# Editing a minibinder against a class V aminotransferase from Litoreibacter

Target sequence: MITPTKMTADISICAQPSARDVGLIHTLGFKSILCNRPDGEAIDQSLYEEMRQAAAYSGLKAAYLPIGQDGPTEADVEKLAELVRTLPRPILAYCETGDRCERLINAMMASEV

Starting binder sequence: GEEEEEEDLREMEEVLEAFRRAAENPELLEEAERRYDELERRLRRRYRRRPGSRFSLATFAERAAPLYAAAVLALLQ

Co-folded model of the target and the binder:
């Protein structure tokens, strides 16, 4: 069962959901999912395309901004800022545990000074 | 093969029914979640190396998602 943590008014984070969770994500009021987990990190991982198809079925927008274990980079932060401006809100971002999502969002907030 | 695909379809229907039952009896939800997660992993491994073999995962998620959401909401009551 997913456990979203609110980071900003517009962005919450969670650990990797499965495609079955997308209906619940929609019911919780999210309008977009943001995949920060690169495909291929684990052999049994839900792939971005699976999540995108489930999102499309449930009427959610989906975006892919993979963040490697060594990230985020400044380029990643710029891409996140653009996605936050363009994606329907609120947004649920995920990676394996949510930690990379947290680092990415914190970096964006720090750069907005 | 065709026999594997038929067994996979049968197991998918059983998991969907498990979610329906969990909506009426929330104590069943954890086992239904476990069965879904195991089947999803097996289907991904089995069909990952076959181009265009996405019928089962996409359809499975599409059918499961509303049933799972209903079961979770019932548990939270």
């Amino acid at each position: 069962m997913i456990t979203p943590t609110k980071m900003t008014a517009d962005i919450s984070i969670c650990a990797q959901p499965s495609a079955r969770d997308v209906g619940l994500i929609h019911t919780l009021g999210f309008k977009s999912i943001l995949c920060n987990r690169p495909d291929g990190e684990a052999i049994d991982q839900s792939l971005y395309e699976e999540m995108r198809q489930a999102a499309a079925y449930s009427g959610l927008k989906a975006a892919y901004l993979p963040i490697g274990q060594d990230g985020p980079t400044e380029a990643d932060v710029e891409k996140l800022a653009e996605l936050v401006r363009t994606l329907p809100r609120p947004i649920l971002a995920y990676c394996e545990t949510g930690d990379r999502c947290e680092r990415l969002i914190n970096a964006m907030m720090a750069s907005e000074v | 093969g065709e026999e594997e695909e038929e067994e996979d379809l049968r197991e998918m229907e059983e998991v969907l029914e498990a979610f329906r039952r969990a909506a009426e009896n929330p104590e069943l939800l954890e086992e239904a979640e476990r069965r879904y997660d195991e089947l999803e992993r097996r289907l991904r491994r089995r069909y990952r190396r076959r181009p265009g073999s996405r019928f089962s995962l996409a359809t499975f998620a599409e059918r499961a998602a509303p049933l799972y959401a209903a079961a979770v909401l019932a548990l939270l009551q």

Every structure and outcome here comes from computation, and none from measurement.

1. Q: What does A69T, in helix 3 of the binder, do to computed binding?

A: It goes up sharply. A69 rests against target L24 alone, whereas T69 also reaches G23 and T27 and hydrogen-bonds to the backbone of L24. Threonine probably suits this target helix because it offers both a methyl group for packing and a hydroxyl, with little added bulk. This variant becomes the parent, the best design so far, on which edits are made until another surpasses it.

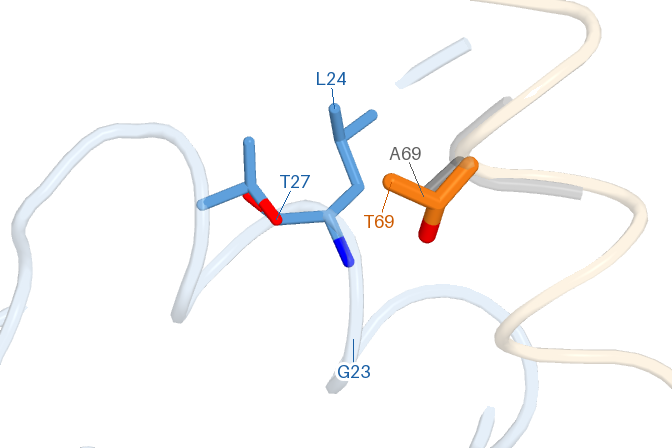
A69T beside target G23, L24 and T27, with the old side chain in gray, the new one in orange and target residues in blue. These views use one predicted model apiece and draw its polar contacts as dashes; the text follows the consensus of the predictions, so the two can differ.

2. Q: How does the binder fare with Y68Q, also in helix 3?

A: The edit is predicted to impair binding and is dropped. Y68 lies against target R20. Q68 keeps that contact and adds hydrogen bonds to R20 and D21, while binder F19 and E33 gain contacts too. However, binder T69 loses its backbone hydrogen bond to target L24. The new contacts apparently fail to repay the loss of that bond and of the aromatic ring.

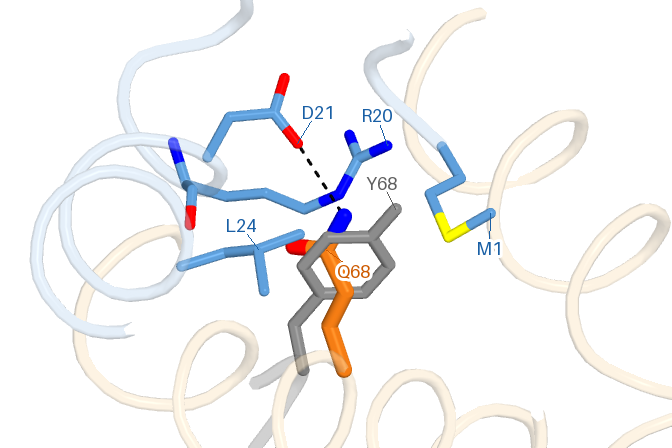
Y68Q with target M1, R20, D21 and L24.

3. Q: What follows from R41T in binder helix 2?

A: Computed binding stays about the same, so the parent stands. Threonine touches target D44, as arginine does. Elsewhere, binder E33 gains contact with target R20, while binder R44 stops packing against S46 and binder R48 loses its bond to the I43 backbone. Position 41 seems not to need a positive charge.

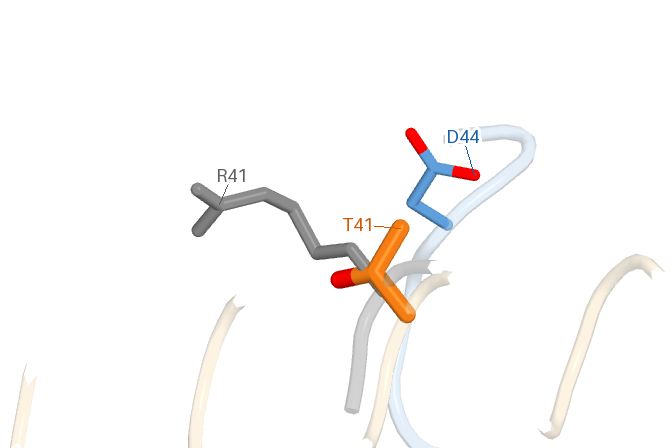
R41T next to target D44.

4. Q: What happens when binder helix 3 takes V72I and L73R together?

A: Computed binding falls steeply, and neither edit is kept. I72 meets the same target residues as V72, M1 and L24, but R73 only grazes T27, against which L73 sits closely. Trading a hydrophobic contact for a flexible, charged side chain may be costly, as may the extra bulk at 72. This trial cannot separate the two.

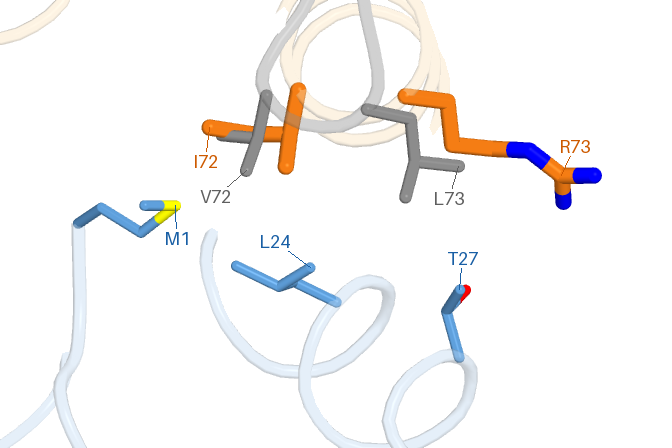
V72I and L73R with target M1, L24 and T27.

5. Q: What is the effect of V72F alone in the binder?

A: It is predicted to impair binding severely, so V72 stays. The ring still touches target M1 and L24, and binder R45 gains contact with target D44, but binder L73 comes away from target T27. A larger residue at 72 plausibly disturbs its neighbor's fit, which would also be consistent with trial 4.

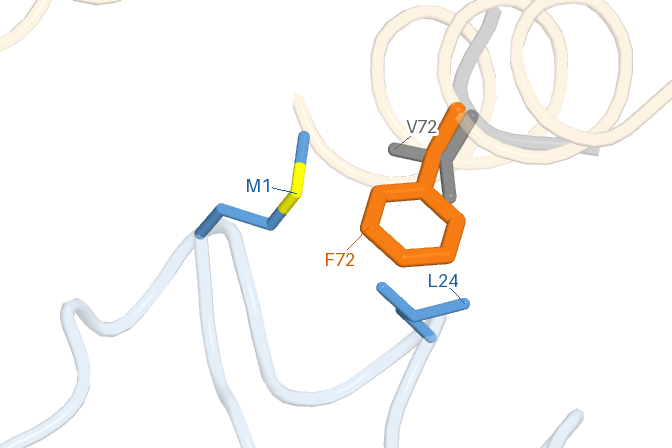
V72F with target M1 and L24.

6. Q: How do A58V and T59D, early in binder helix 3, affect the design?

A: Together they are predicted to improve binding, and both enter the parent. A58 only brushes target Q53, whereas V58 nestles against E50 and Q53, and binder A61 gains contact with target R20. Neither T59 nor D59 has a lasting target contact. Valine filling space beside the carbon portions of those polar side chains is a reasonable explanation, but neither edit is tested alone, so the credit belongs to the pair.

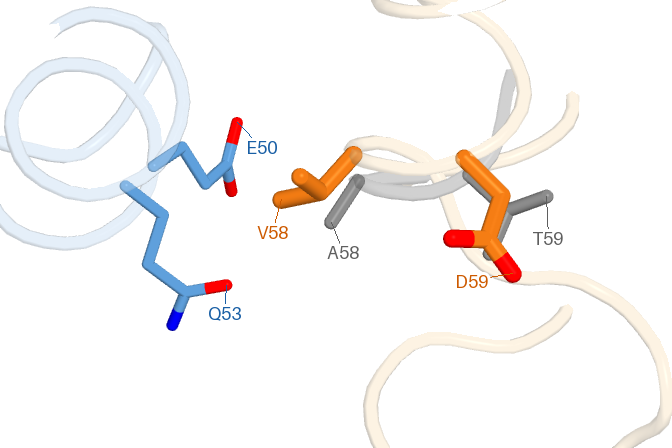
A58V and T59D, shown with target E50 and Q53.

7. Q: Which way, if any, does R41H in binder helix 2 move computed binding?

A: It holds roughly level, and the parent keeps R41. Histidine preserves the contact with target D44 and adds a hydrogen bond to it. Such a bond may bring little net benefit when water could satisfy the same groups.

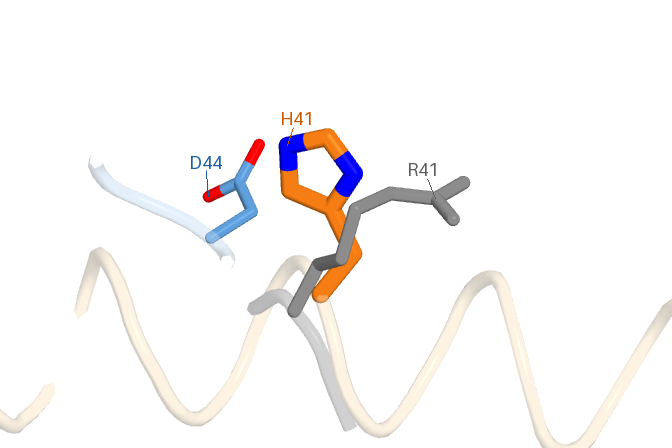
R41H beside target D44.

8. Q: What comes of shortening an acidic side chain in binder helix 2 with E33D?

A: Computed binding goes down, and the edit is set aside. Both residues hydrogen-bond to the backbone of target M1, and D33 adds a salt bridge to R20. Binder R48 also gains contact with target I43, but binder E40 loses its hydrogen bond to target S18. The shorter side chain may require a small shift that costs more along the helix than it gains locally.

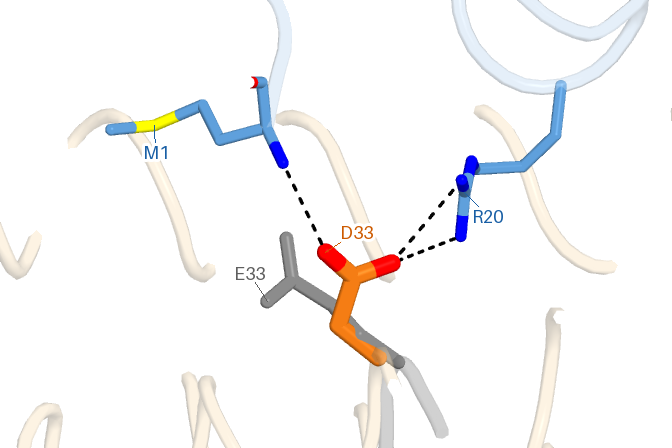
E33D with target M1 and R20.

9. Q: What does E62N in binder helix 3 do?

A: Computed binding goes up, and N62 is carried forward. Old and new residues both lie against target Y57, so the contacts do not explain the gain. One possibility is that a shorter, neutral amide sits more comfortably there than a carboxylate, which is costly to shield from water.

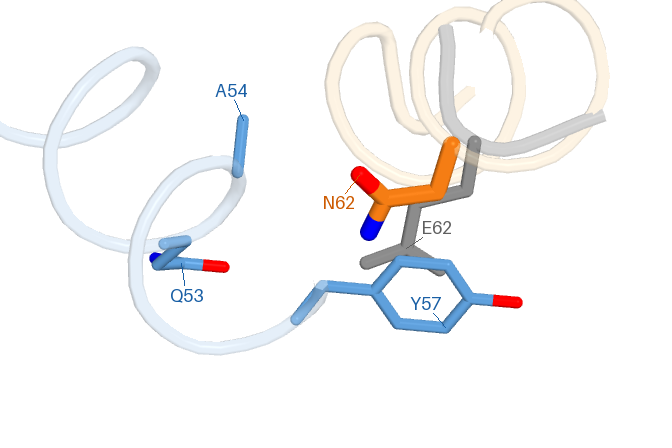
E62N near target Q53, A54 and Y57.

10. Q: How does the design respond to E40Y in binder helix 2?

A: A large drop in computed binding follows, so E40 remains. Glutamate hydrogen-bonds to target S18, while tyrosine bonds to E50 instead. Although binder E33 gains contact with target R20, binder R44 loses its packing against target D44 and Q45 and its bond to the Q45 backbone. The bulky ring likely interferes with the way R44 holds this target loop.

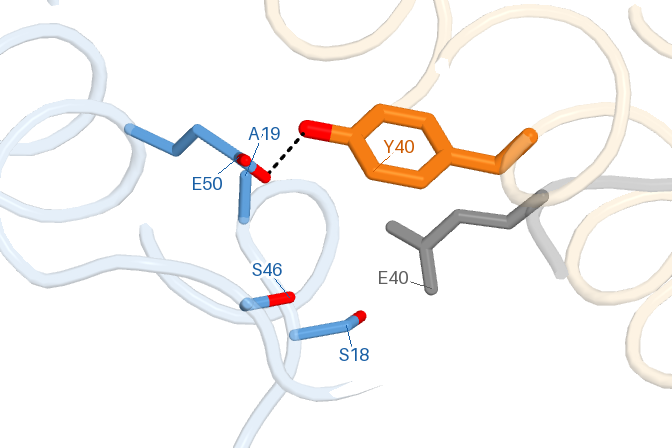
E40Y among target S18, A19, S46 and E50.

11. Q: What is the result of A64E in binder helix 3?

A: The edit is predicted to impair binding greatly and is discarded. A64 lies just within reach of target R20, yet E64 forms no salt bridge with it, nor any other persistent target contact. The contacts leave the size of the loss unexplained, though an unpaired charge near the interface could contribute.

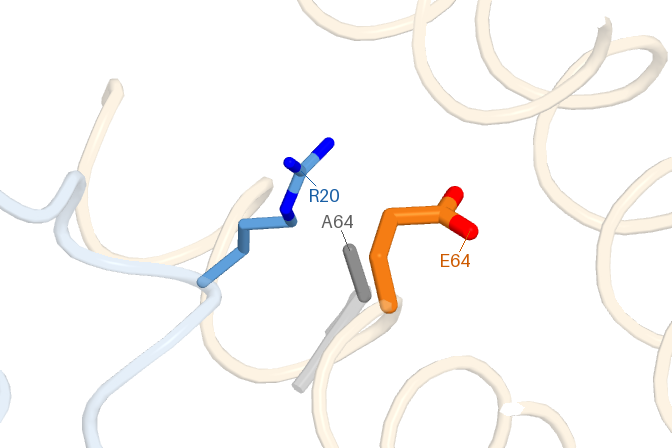
A64E with target R20.

12. Q: What if the binder takes both D37F in helix 2 and A65I in helix 3?

A: Computed binding goes far down, and the parent is retained. D37 forms a salt bridge with target R20, while F37 finds no stable partner. I65 keeps alanine's contact with R20 and extends to target A54 and Y57. Binder E33 and Y68 gain contacts, but binder A61 no longer packs against R20, nor T69 against L24 and T27. The lost D37 salt bridge, crowding by I65, or both could be responsible.

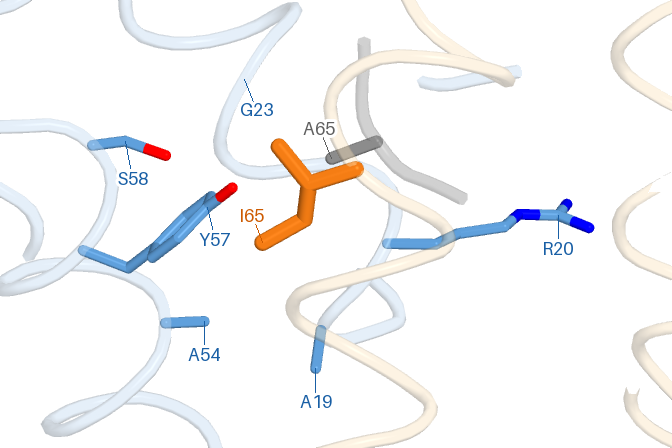
A65I with target A19, R20, G23, A54, Y57 and S58.

13. Q: How do the adjacent edits Y68F and T69K in binder helix 3 turn out?

A: They are predicted to impair binding heavily, and both are rejected. In the parent, Y68 lies against target R20, and T69 fits against L24 and T27 while bonding to the L24 backbone. The variant cannot be placed reliably on the target, so its contacts are unknown. Lysine may be too long for the threonine site, but the missing tyrosine hydroxyl could matter as well.

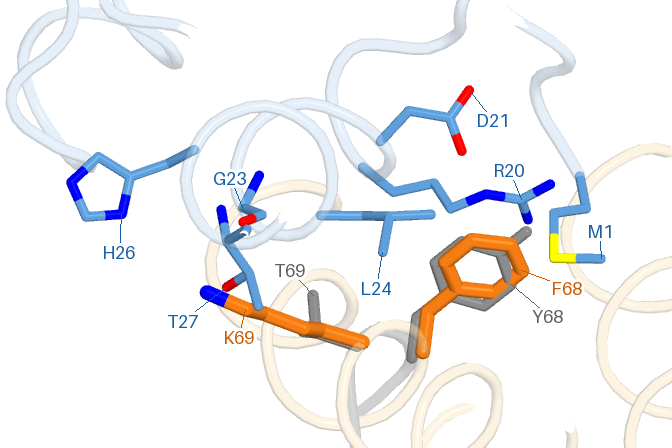
Y68F and T69K laid onto the parent's pose, with target M1, R20, D21, G23, L24, H26 and T27.

14. Q: Where does Y36Q, in binder helix 2, leave computed binding?

A: Far below that of the parent, which keeps Y36. Both residues touch target R20, and glutamine adds a hydrogen bond to it. Binder E33 and Y68 gain interactions too, but binder E40 loses its bond to target S18, and binder R44 and L73 lose packing against Q45 and T27, respectively. As in trial 2, a broad ring seems to serve R20 better than a flexible amide.

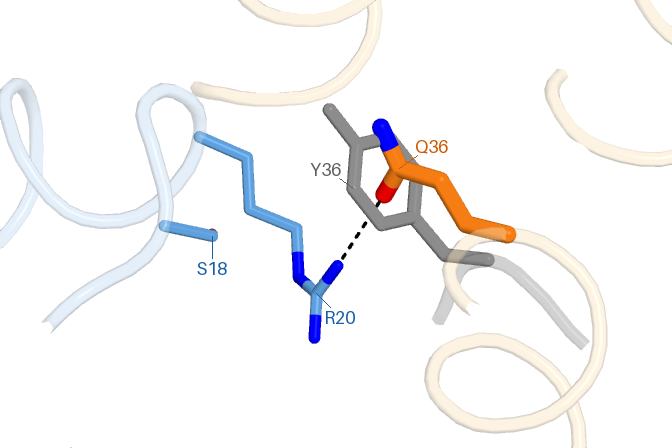
Y36Q with target S18 and R20.

15. Q: What does exchanging basic residues with R45K in binder helix 2 do?

A: Computed binding is essentially unchanged, and the edit is not adopted. R45 forms a salt bridge with target D44, whereas K45 makes no consistent contact. That salt bridge therefore appears to contribute little.

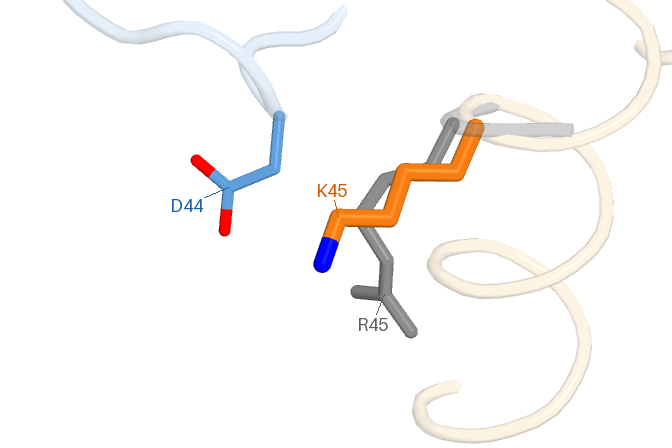
R45K with target D44.

16. Q: How does R41K, a turn earlier on the same binder helix, compare with the parent?

A: The two are about even in computed binding, so R41 stays. Lysine retains the positive charge and leans on target D44 as arginine does, suggesting that this contact does not depend on the guanidinium group.

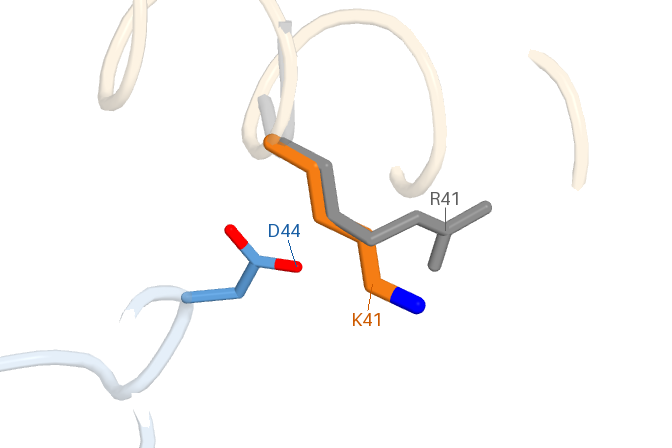
R41K alongside target D44.

17. Q: What is the outcome of M12E in binder helix 1 combined with N25S in a binder loop?

A: The pair is predicted neither to improve nor to impair binding, and the parent carries on. Neither position engages the target steadily before or after the edits, which probably explains the result. Binder R44 loses its packing against target Q45 without evident cost.

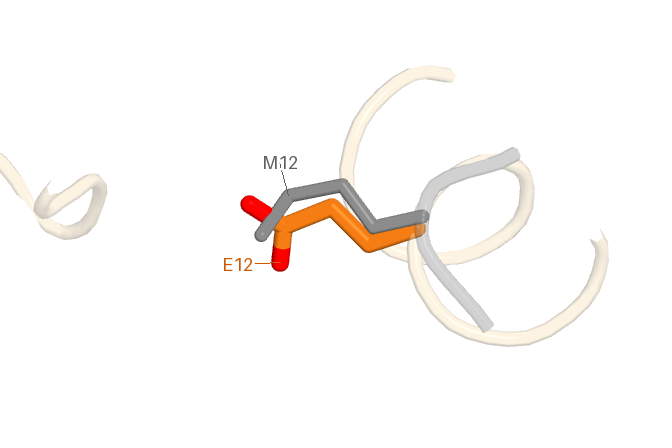
M12E, with no target residue close enough to be drawn.

18. Q: What happens with R63K in binder helix 3?

A: Computed binding hardly moves, and R63 is retained. Although this helix supplies much of the interface, neither residue at 63 keeps contact with the target. An exchange that preserves charge there presumably has little to disturb.

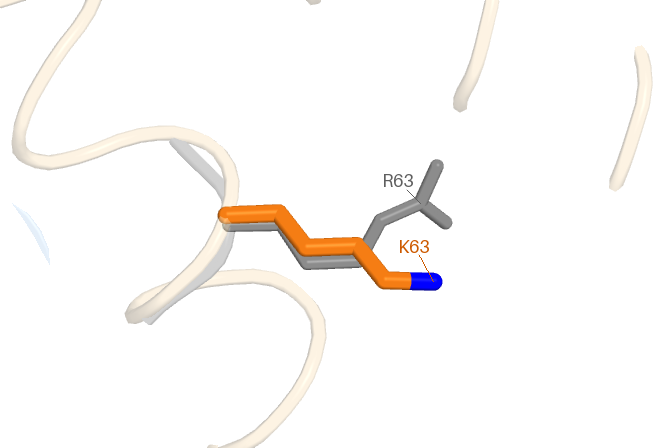
R63K, with no target residue near enough to show.

19. Q: What does trimming a side chain in binder helix 2 with R41A do?

A: It leaves computed binding about where it was, and the parent is unchanged. Arginine rests against target D44, which alanine scarcely reaches. Together with the threonine, histidine and lysine variants, this suggests that neither length nor charge matters much at 41.

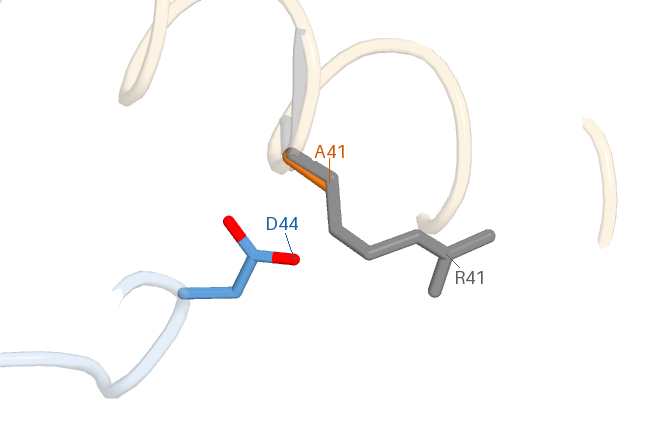
R41A near target D44.

The best design overall is the parent established in trial 9. It carries A58V, T59D, E62N and A69T, its computed binding is far above that of the starting binder, and its interface is predicted with confidence.

Final binder sequence: GEEEEEEDLREMEEVLEAFRRAAENPELLEEAERRYDELERRLRRRYRRRPGSRFSLVDFANRAAPLYTAAVLALLQ

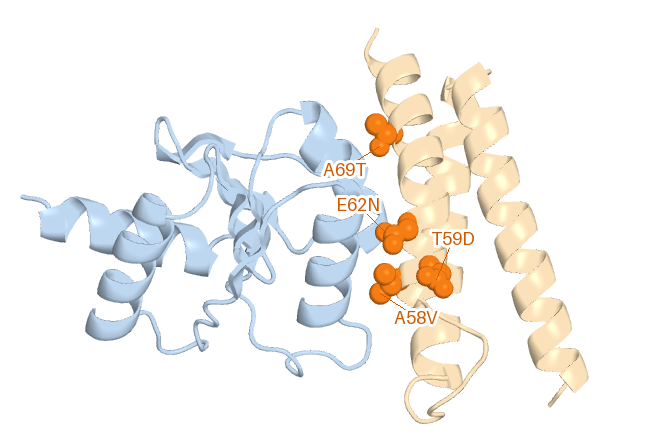
The whole final complex, with the target in pale blue, the binder in pale orange and side chains that differ from the start as orange spheres.

The predictions favor a binder that surrounds target R20 using helices 2 and 3. Binder Y36 and Y68 supply rings, D37 an opposite charge, and A61 and A65 small packing surfaces. Glutamine is disfavored at either tyrosine position despite its added hydrogen bonds. Along helix 2, the favored arrangement keeps glutamate at 33 and 40, bonding to target M1 and S18. It also keeps R44, never itself edited, which spans the target loop from D44 to S46 and pairs with E50.

On helix 3, the predictions favor modest side chains that fit closely. The clearest case is threonine at 69, against target L24 and T27, with V72 and L73 extending that patch. Neutral asparagine is preferred to glutamate at 62, by target Y57, and V58 with D59 is favored as a pair, with the valine meeting target E50 and Q53.

Binder positions 12, 25, 41, 45 and 63 tolerate the edits tried without predicted benefit. The predictions argue against aromatic bulk at 40 or 72, a shorter acid at 33 and glutamate at 64, as well as the combinations V72I with L73R, D37F with A65I, and Y68F with T69K. Above all, they favor adding contacts in ways that leave the rest of the interface intact.